# A nanobody against a bacterial beta flower protein

The starting design is a nanobody that rests all three binding loops, CDR1 to CDR3, on a bacterial 4-fold beta flower domain-containing protein. Every structure and change in binding described here is predicted rather than measured.

Target sequence: MVKIDGNNVYRGAEKIGFISGNYIYDQDGDKAGYFEDNYIYDREGNRQAYIQEDYLESYSGSSSKVSLDKINESVEGGVLSEIGRCAVYLLLGD

Starting nanobody: QVQLVESGGGLVQAGGSLRLSCAASGATSITLAYTWFRQAPGKEREFVAAVIVIGGSTTYLPSVKGRFTISRDNAKNTVYLQMSSLKPEDTAVYYCGGGRKLFSKSPGSVDYWGQGTQVTVSS

Co-folded model of the target and the binder:
Amino acid sequence: MVKIDGNNVYRGAEKIGFISGNYIYDQDGDKAGYFEDNYIYDREGNRQAYIQEDYLESYSGSSSKVSLDKINESVEGGVLSEIGRCAVYLLLGD
Amino acid sequence: QVQLVESGGGLVQAGGSLRLSCAASGATSITLAYTWFRQAPGKEREFVAAVIVIGGSTTYLPSVKGRFTISRDNAKNTVYLQMSSLKPEDTAVYYCGGGRKLFSKSPGSVDYWGQGTQVTVSS
Repeated sequence: MVKIDGNNVYRGAEKIGFISGNYIYDQDGDKAGYFEDNYIYDREGNRQAYIQEDYLESYSGSSSKVSLDKINESVEGGVLSEIGRCAVYLLLGD
Repeated sequence: QVQLVESGGGLVQAGGSLRLSCAASGATSITLAYTWFRQAPGKEREFVAAVIVIGGSTTYLPSVKGRFTISRDNAKNTVYLQMSSLKPEDTAVYYCGGGRKLFSKSPGSVDYWGQGTQVTVSS
């Protein structure tokens, strides 16, 4: 489980990244990826996942989908859109 | 369940090369990224390299960039770490990791670990 406090993302006491606009950065300040509309992209602009109905789905197939309820249990706090919370889950971890 | 088995470690002289392999088996279709970490005696696990399955995007520890190359053979479910220009400071146990995340420089974000393979670089 990770916690969003302001723009910062923590696992326990460790800052593991941060959010700036629609971009997600790791603890070193390197871009991990971004979200736009209902899609999540890696830092090279490859489309990696999307929200469909109640699931976050990856383009690798249906076995890679995760319910939005599980993501909401795994990502605590912050004021983010549904796709933004999914981006934190996918790009930084839970 | 995903199982990871590393191989290819050994003793090599400085300036030499090694190719590590990580064979993935089980429910591998759920894995979104593979990583290599290393751990020297008395130190914490250190991120070395990662590759994202879709699109093949890679990330490297700055000190190994240009010397190490991570790659994946999708047909064999095998991840490689080609190491060149090896230095004594590269001596460590190398661990393959994988997970349902696209980006994982933190060991805490890795879902599956291998048992590790020893790399020793002599001067």

Numbering is sequential along each chain, not an antibody scheme, and all mutations are in the binder. CDR1 lies against the target's Ser58, Ser63 and Ser64, while CDR2 meets its Asp42 to Glu44, Gln48 and Tyr59. CDR3 reaches the target's Arg11, an acidic loop around Asp26, and the C-terminal stretch from Tyr89 to Asp94.

## Backbone contacts of CDR2 and CDR3

What does T58S/L102Q do to the starting design? It is computed to be strongly unfavorable, with no reliable pose. Originally, binder Thr58 hydrogen-bonds to target Arg43 through its backbone, and binder Leu102 nestles against target Gln48, Leu90 and Leu91, pairing backbones with Leu90. Polar glutamine may suit those leucines poorly, though the two mutations are not separated here.

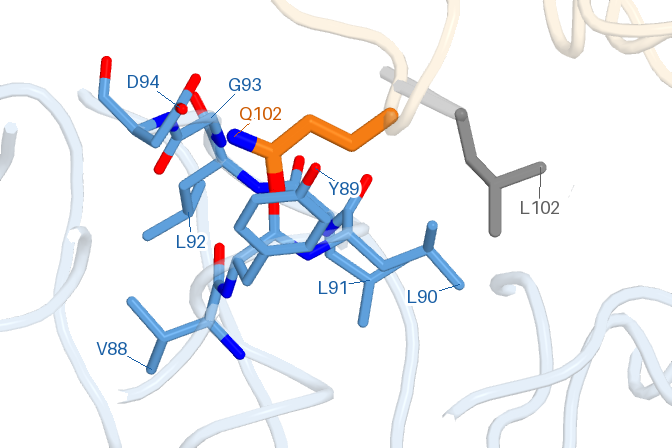
L102Q overlaid on the starting pose near target Leu90 and Leu91, with the old side chain gray, the new one orange and target residues blue. Each close-up shows one of several predicted models, with close polar atoms joined by dashes; the text goes by what most predictions agree on, which may be fewer bonds.

How does I30H/T58W fare? This pair is also computed to be very unfavorable, and its placement is uncertain. Binder Ile30 originally rests on target Ser63. A bulky ring might crowd that contact or the one between binder position 58 and target Arg43.

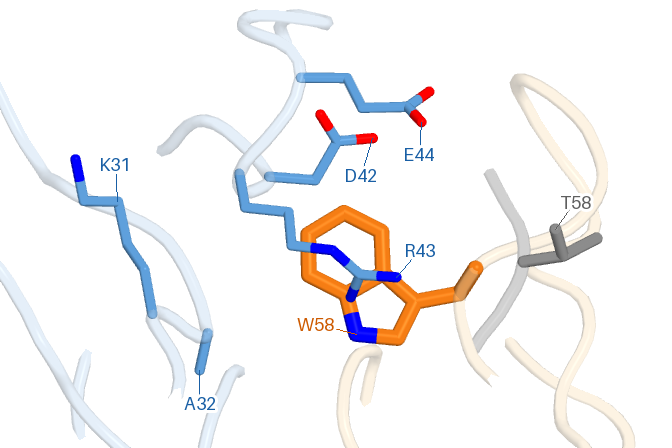
T58W overlaid on the starting pose near target Asp42, Arg43 and Glu44.

What about L102S alone? The computed effect is strongly unfavorable, leaving no dependable pose. Serine could still form the backbone bond to target Leu90, so the likely loss is leucine's nonpolar bulk against target Leu90 and Leu91.

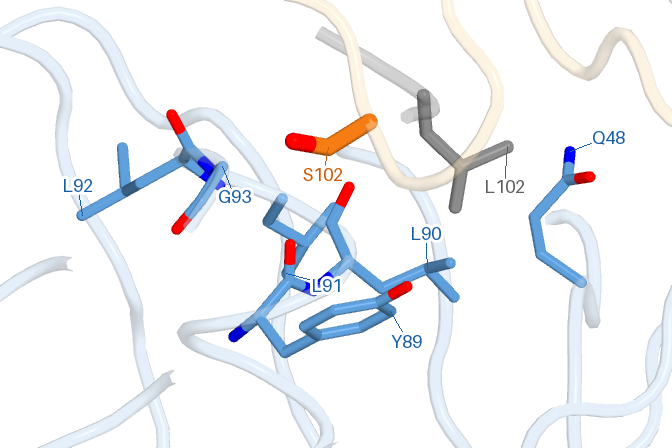
L102S overlaid on the starting pose near target Gln48, Leu90 and Leu91.

What follows from I30S/S57R/L102V/K105R? The variant is computed to be highly unfavorable and cannot be placed reliably. It shortens binder Leu102 and Ile30, replaces the serine bonded to target Glu44, and reshapes the positive group that bridges target Asp26, Asp28 and Asp30. Any of these could contribute.

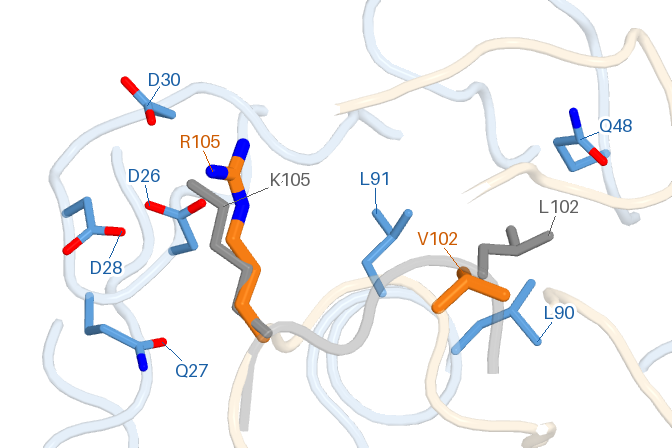
L102V/K105R overlaid on the starting pose near target Asp26, Asp28, Asp30, Leu90 and Leu91.

How does I54R compare? It is computed to be favorable and becomes the running best. Like isoleucine, binder Arg54 lies against target Gln48 and Tyr59 and bonds to Gln48 through its backbone. It gives up packing on target Ser60 but adds a hydrogen bond to the backbone of target Arg47, suggesting that a long chain with a donor tip suits this site. Elsewhere, binder Ser106 gains a bond to target Glu14, while binder Ser29 loses one to target Ser64.

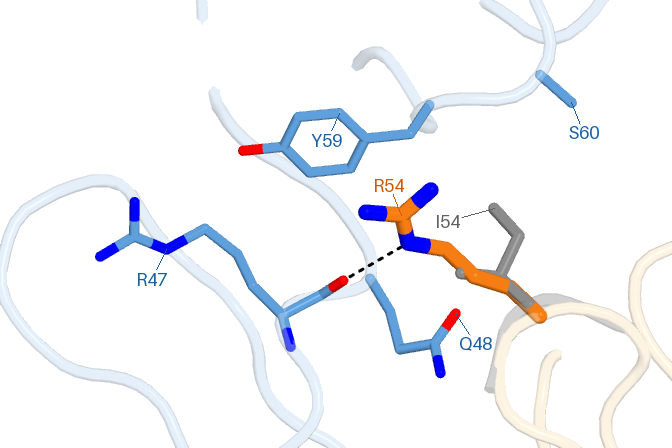
I54R beside target Arg47, Gln48, Tyr59 and Ser60.

## Around the target's C-terminus

What happens with K101H? It is computed to be about neutral and is not kept. Binder Lys101 forms a salt bridge with target Asp94, whereas histidine hydrogen-bonds to Asp94 and the backbone of target Tyr89. Binder Ser57 and Phe103 also gain bonds, but packing between position 101 and target Leu90 is lost. The exchanges appear to balance.

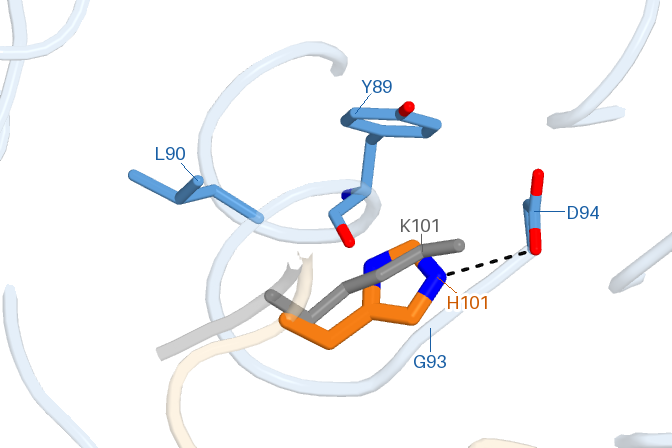
K101H beside target Tyr89, Leu90, Gly93 and Asp94.

Where does I30V/R54D/F103K/S109W lead? It is computed to be much less favorable than the running best, with no clear pose. Aspartate cannot donate arginine's bond to the target Arg47 backbone, and lysine brings charge near target Leu90 to Leu92. Tryptophan removes the hydroxyl of binder Ser109, a residue bonded to target Arg11 and Leu92. Each is a plausible cost.

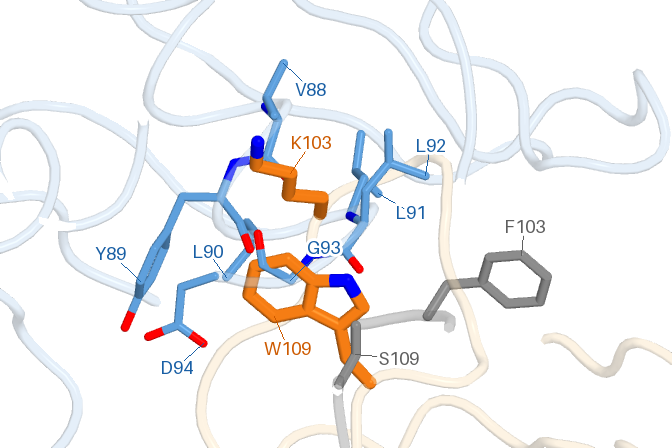
F103K/S109W overlaid on the earlier pose near target Val88 through Asp94.

And L32I/G55D/S57R/S109R? The computed result is very unfavorable, with an unresolved pose. Binder Leu32, which rests on target Ser58, changes shape, and small residues become larger and charged. Arginine at position 109 might repel target Arg11, but its effect is not isolated.

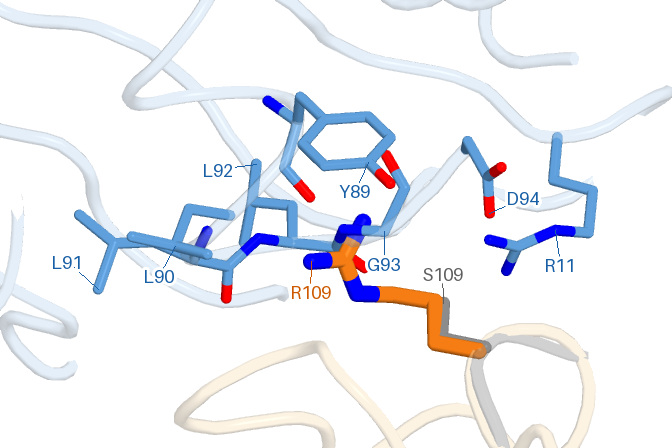
S109R overlaid on the earlier pose near target Arg11 and Leu92.

What is the effect of R54N/K101G? It is computed to be strongly unfavorable, and no trustworthy pose emerges. Asparagine may be too short to reach the target Arg47 backbone, while glycine removes the side chain that lies along target Tyr89 and pairs with Asp94.

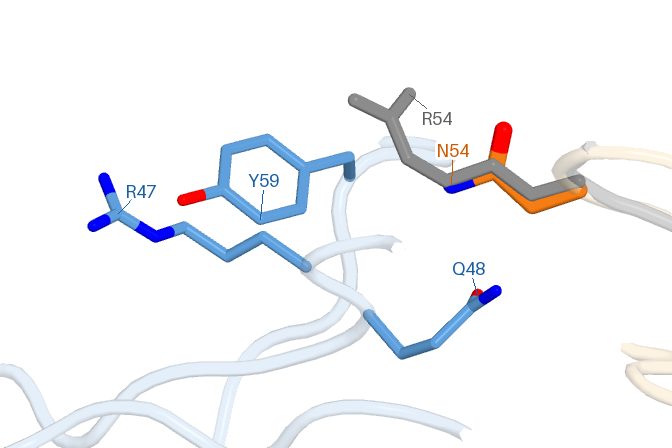
R54N overlaid on the earlier pose near target Arg47, Gln48 and Tyr59.

How does K101H/S104A turn out? The pair is computed to be favorable, and both mutations join I54R in the running best. Binder His101 again bonds to target Tyr89 and Asp94. Binder Ser104 only grazes target Leu91 and Leu92, and alanine has no lasting contact. Meanwhile, binder Arg100 gains a salt bridge to target Asp94, and binder Phe103 meets target Arg43 and pairs backbones with Leu91. Since K101H alone is neutral, alanine may help by shaping the loop, perhaps only alongside histidine.

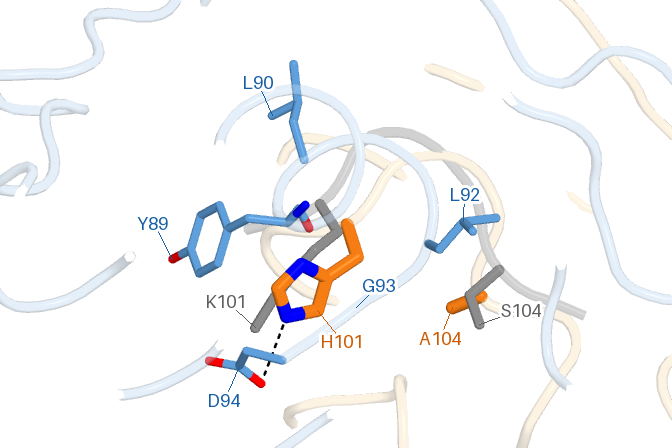
K101H/S104A beside target Tyr89, Leu92 and Asp94.

## CDR3 near target Arg11

What does G108S change? It is computed to be unfavorable and is dropped. Glycine and serine both merely brush target Arg11, but binder Lys105, Ser106 and Ser109 lose links to target Asp30, Glu14 and Leu92, respectively. Replacing flexible glycine may disturb the loop in this sequence context.

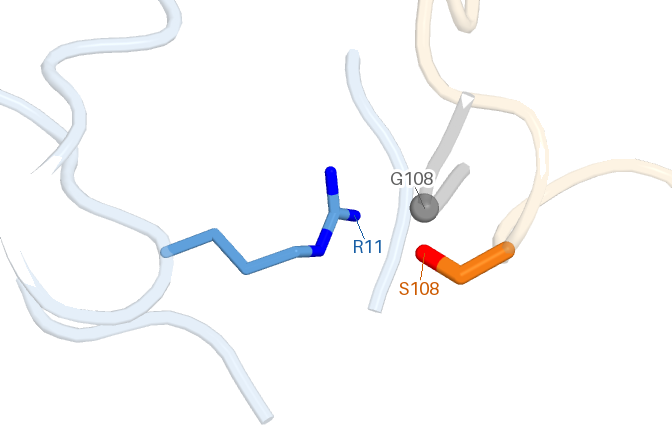
G108S beside target Arg11.

What about S109A? This too is computed to be unfavorable. The serine's hydrogen bonds to target Arg11 and the Leu92 backbone disappear, as does the salt bridge from binder Arg100 to target Asp94. The hydroxyl probably helps fasten this end of CDR3.

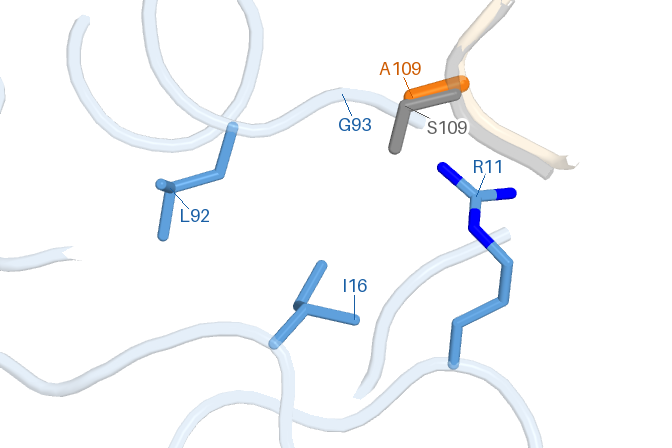
S109A beside target Arg11, Leu92 and Gly93.

## Across the binding loops

How does G55P/S57L/T59S/F103Y fare? The computed change is highly unfavorable, leaving the pose in doubt. Binder Phe103 sits against target Ala32, Arg43 and Leu91, where tyrosine's hydroxyl may fit poorly. Alternatively, proline could distort CDR2, or leucine could be a poor neighbor for target Glu44.

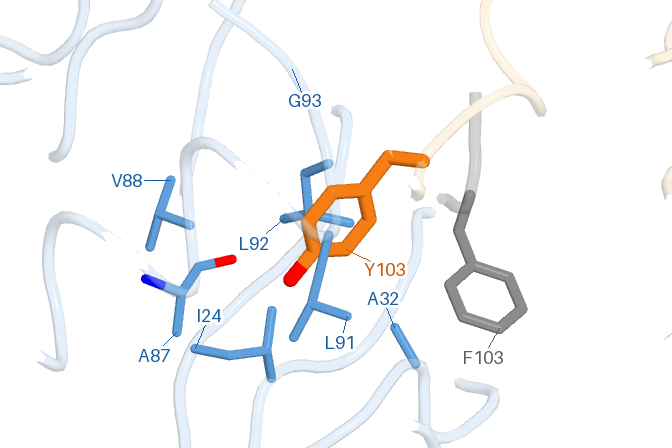
F103Y overlaid on the earlier pose near target Ala32, Leu91 and Leu92.

What comes of I30T/I52V/G108S/D111A? It is computed to be favorable and becomes the running best. Binder Ser108 now hydrogen-bonds to target Arg11, unlike in the single mutant. Binder Thr30 and Val52 make only glancing contact, and position 111 has no steady contact before or after. Binder Ser57 gains a bond to target Asp42 and framework Pro62 meets target Asp28, although the salt bridges to target Asp30 and Asp94 are lost. No single mutation can take the credit.

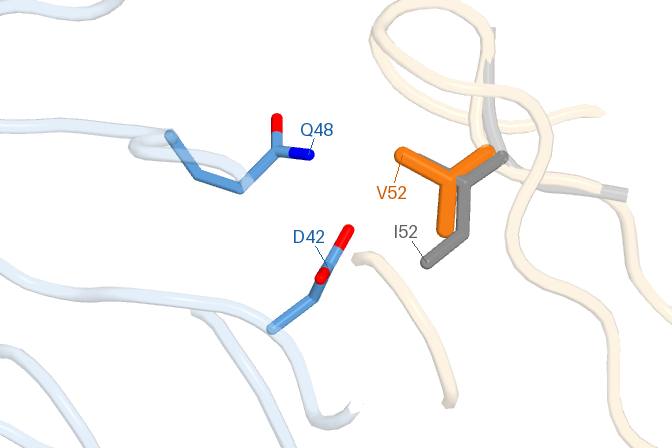
I52V beside target Asp42 and Gln48.

What does S29T/S57G do? It is computed to be strongly unfavorable. Binder position 29 moves from skimming target Ser60 to resting on Gly61. Binder Gly57 loses serine's hydrogen bonds to target Asp42 and Glu44, which seems the likelier cause, although neither mutation is tested alone.

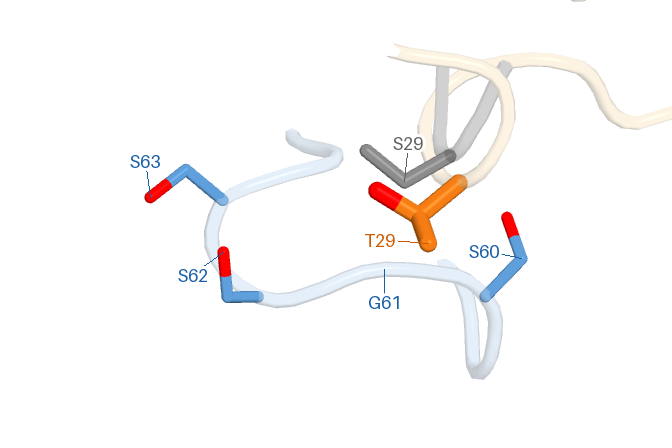
S29T beside target Ser60 through Ser63.

How does H101G/L102V compare? The variant is computed to be far less favorable, and the pose shifts. Binder Val102 keeps leucine's contacts, but Gly101 loses histidine's bonds and packing with target Tyr89 and Asp94. Binder Leu32, Pro62 and Ser106 also lose their packing, which new contacts elsewhere apparently do not offset.

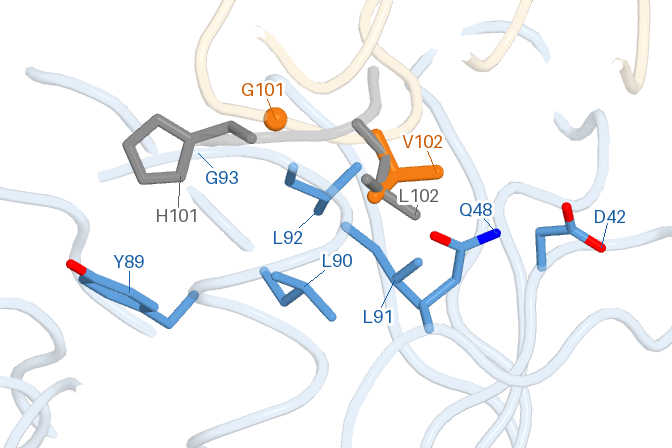
H101G/L102V beside target Gln48 and Tyr89 through Gly93.

## The whole interface

The overall best design carries I30T/I52V/I54R/K101H/S104A/G108S/D111A. It is computed to be far more favorable than the start, with a confidently predicted interface.

Final nanobody: QVQLVESGGGLVQAGGSLRLSCAASGATSTTLAYTWFRQAPGKEREFVAAVVVRGGSTTYLPSVKGRFTISRDNAKNTVYLQMSSLKPEDTAVYYCGGGRHLFAKSPSSVAYWGQGTQVTVSS

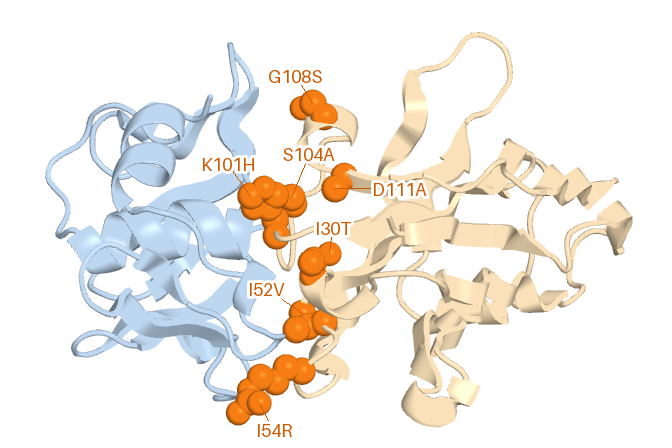
The final complex, with the target pale blue, the binder pale orange and side chains that differ from the start as orange spheres.

The predictions favor a nonpolar CDR3 center, with binder Leu102 and Phe103 pairing backbones with target Leu90 and Leu91. Around it they favor polar partners: arginine at binder position 54 for the target Arg47 backbone, histidine or lysine at 101 for target Asp94, and small hydroxyl side chains at 57 for target Asp42 and Glu44 and at 109 for target Arg11. Binder Lys105 remains paired with the acidic loop, while Ala104 and Ser108 are supported only in combination with other mutations.

The clearest changes to avoid are a small polar residue at 102 and loss of the hydroxyl at 109. Glycine at 57 or 101, bulky residues at 57 or 109, and short polar residues at 54 also look unfavorable, though that evidence comes only from variants with several mutations.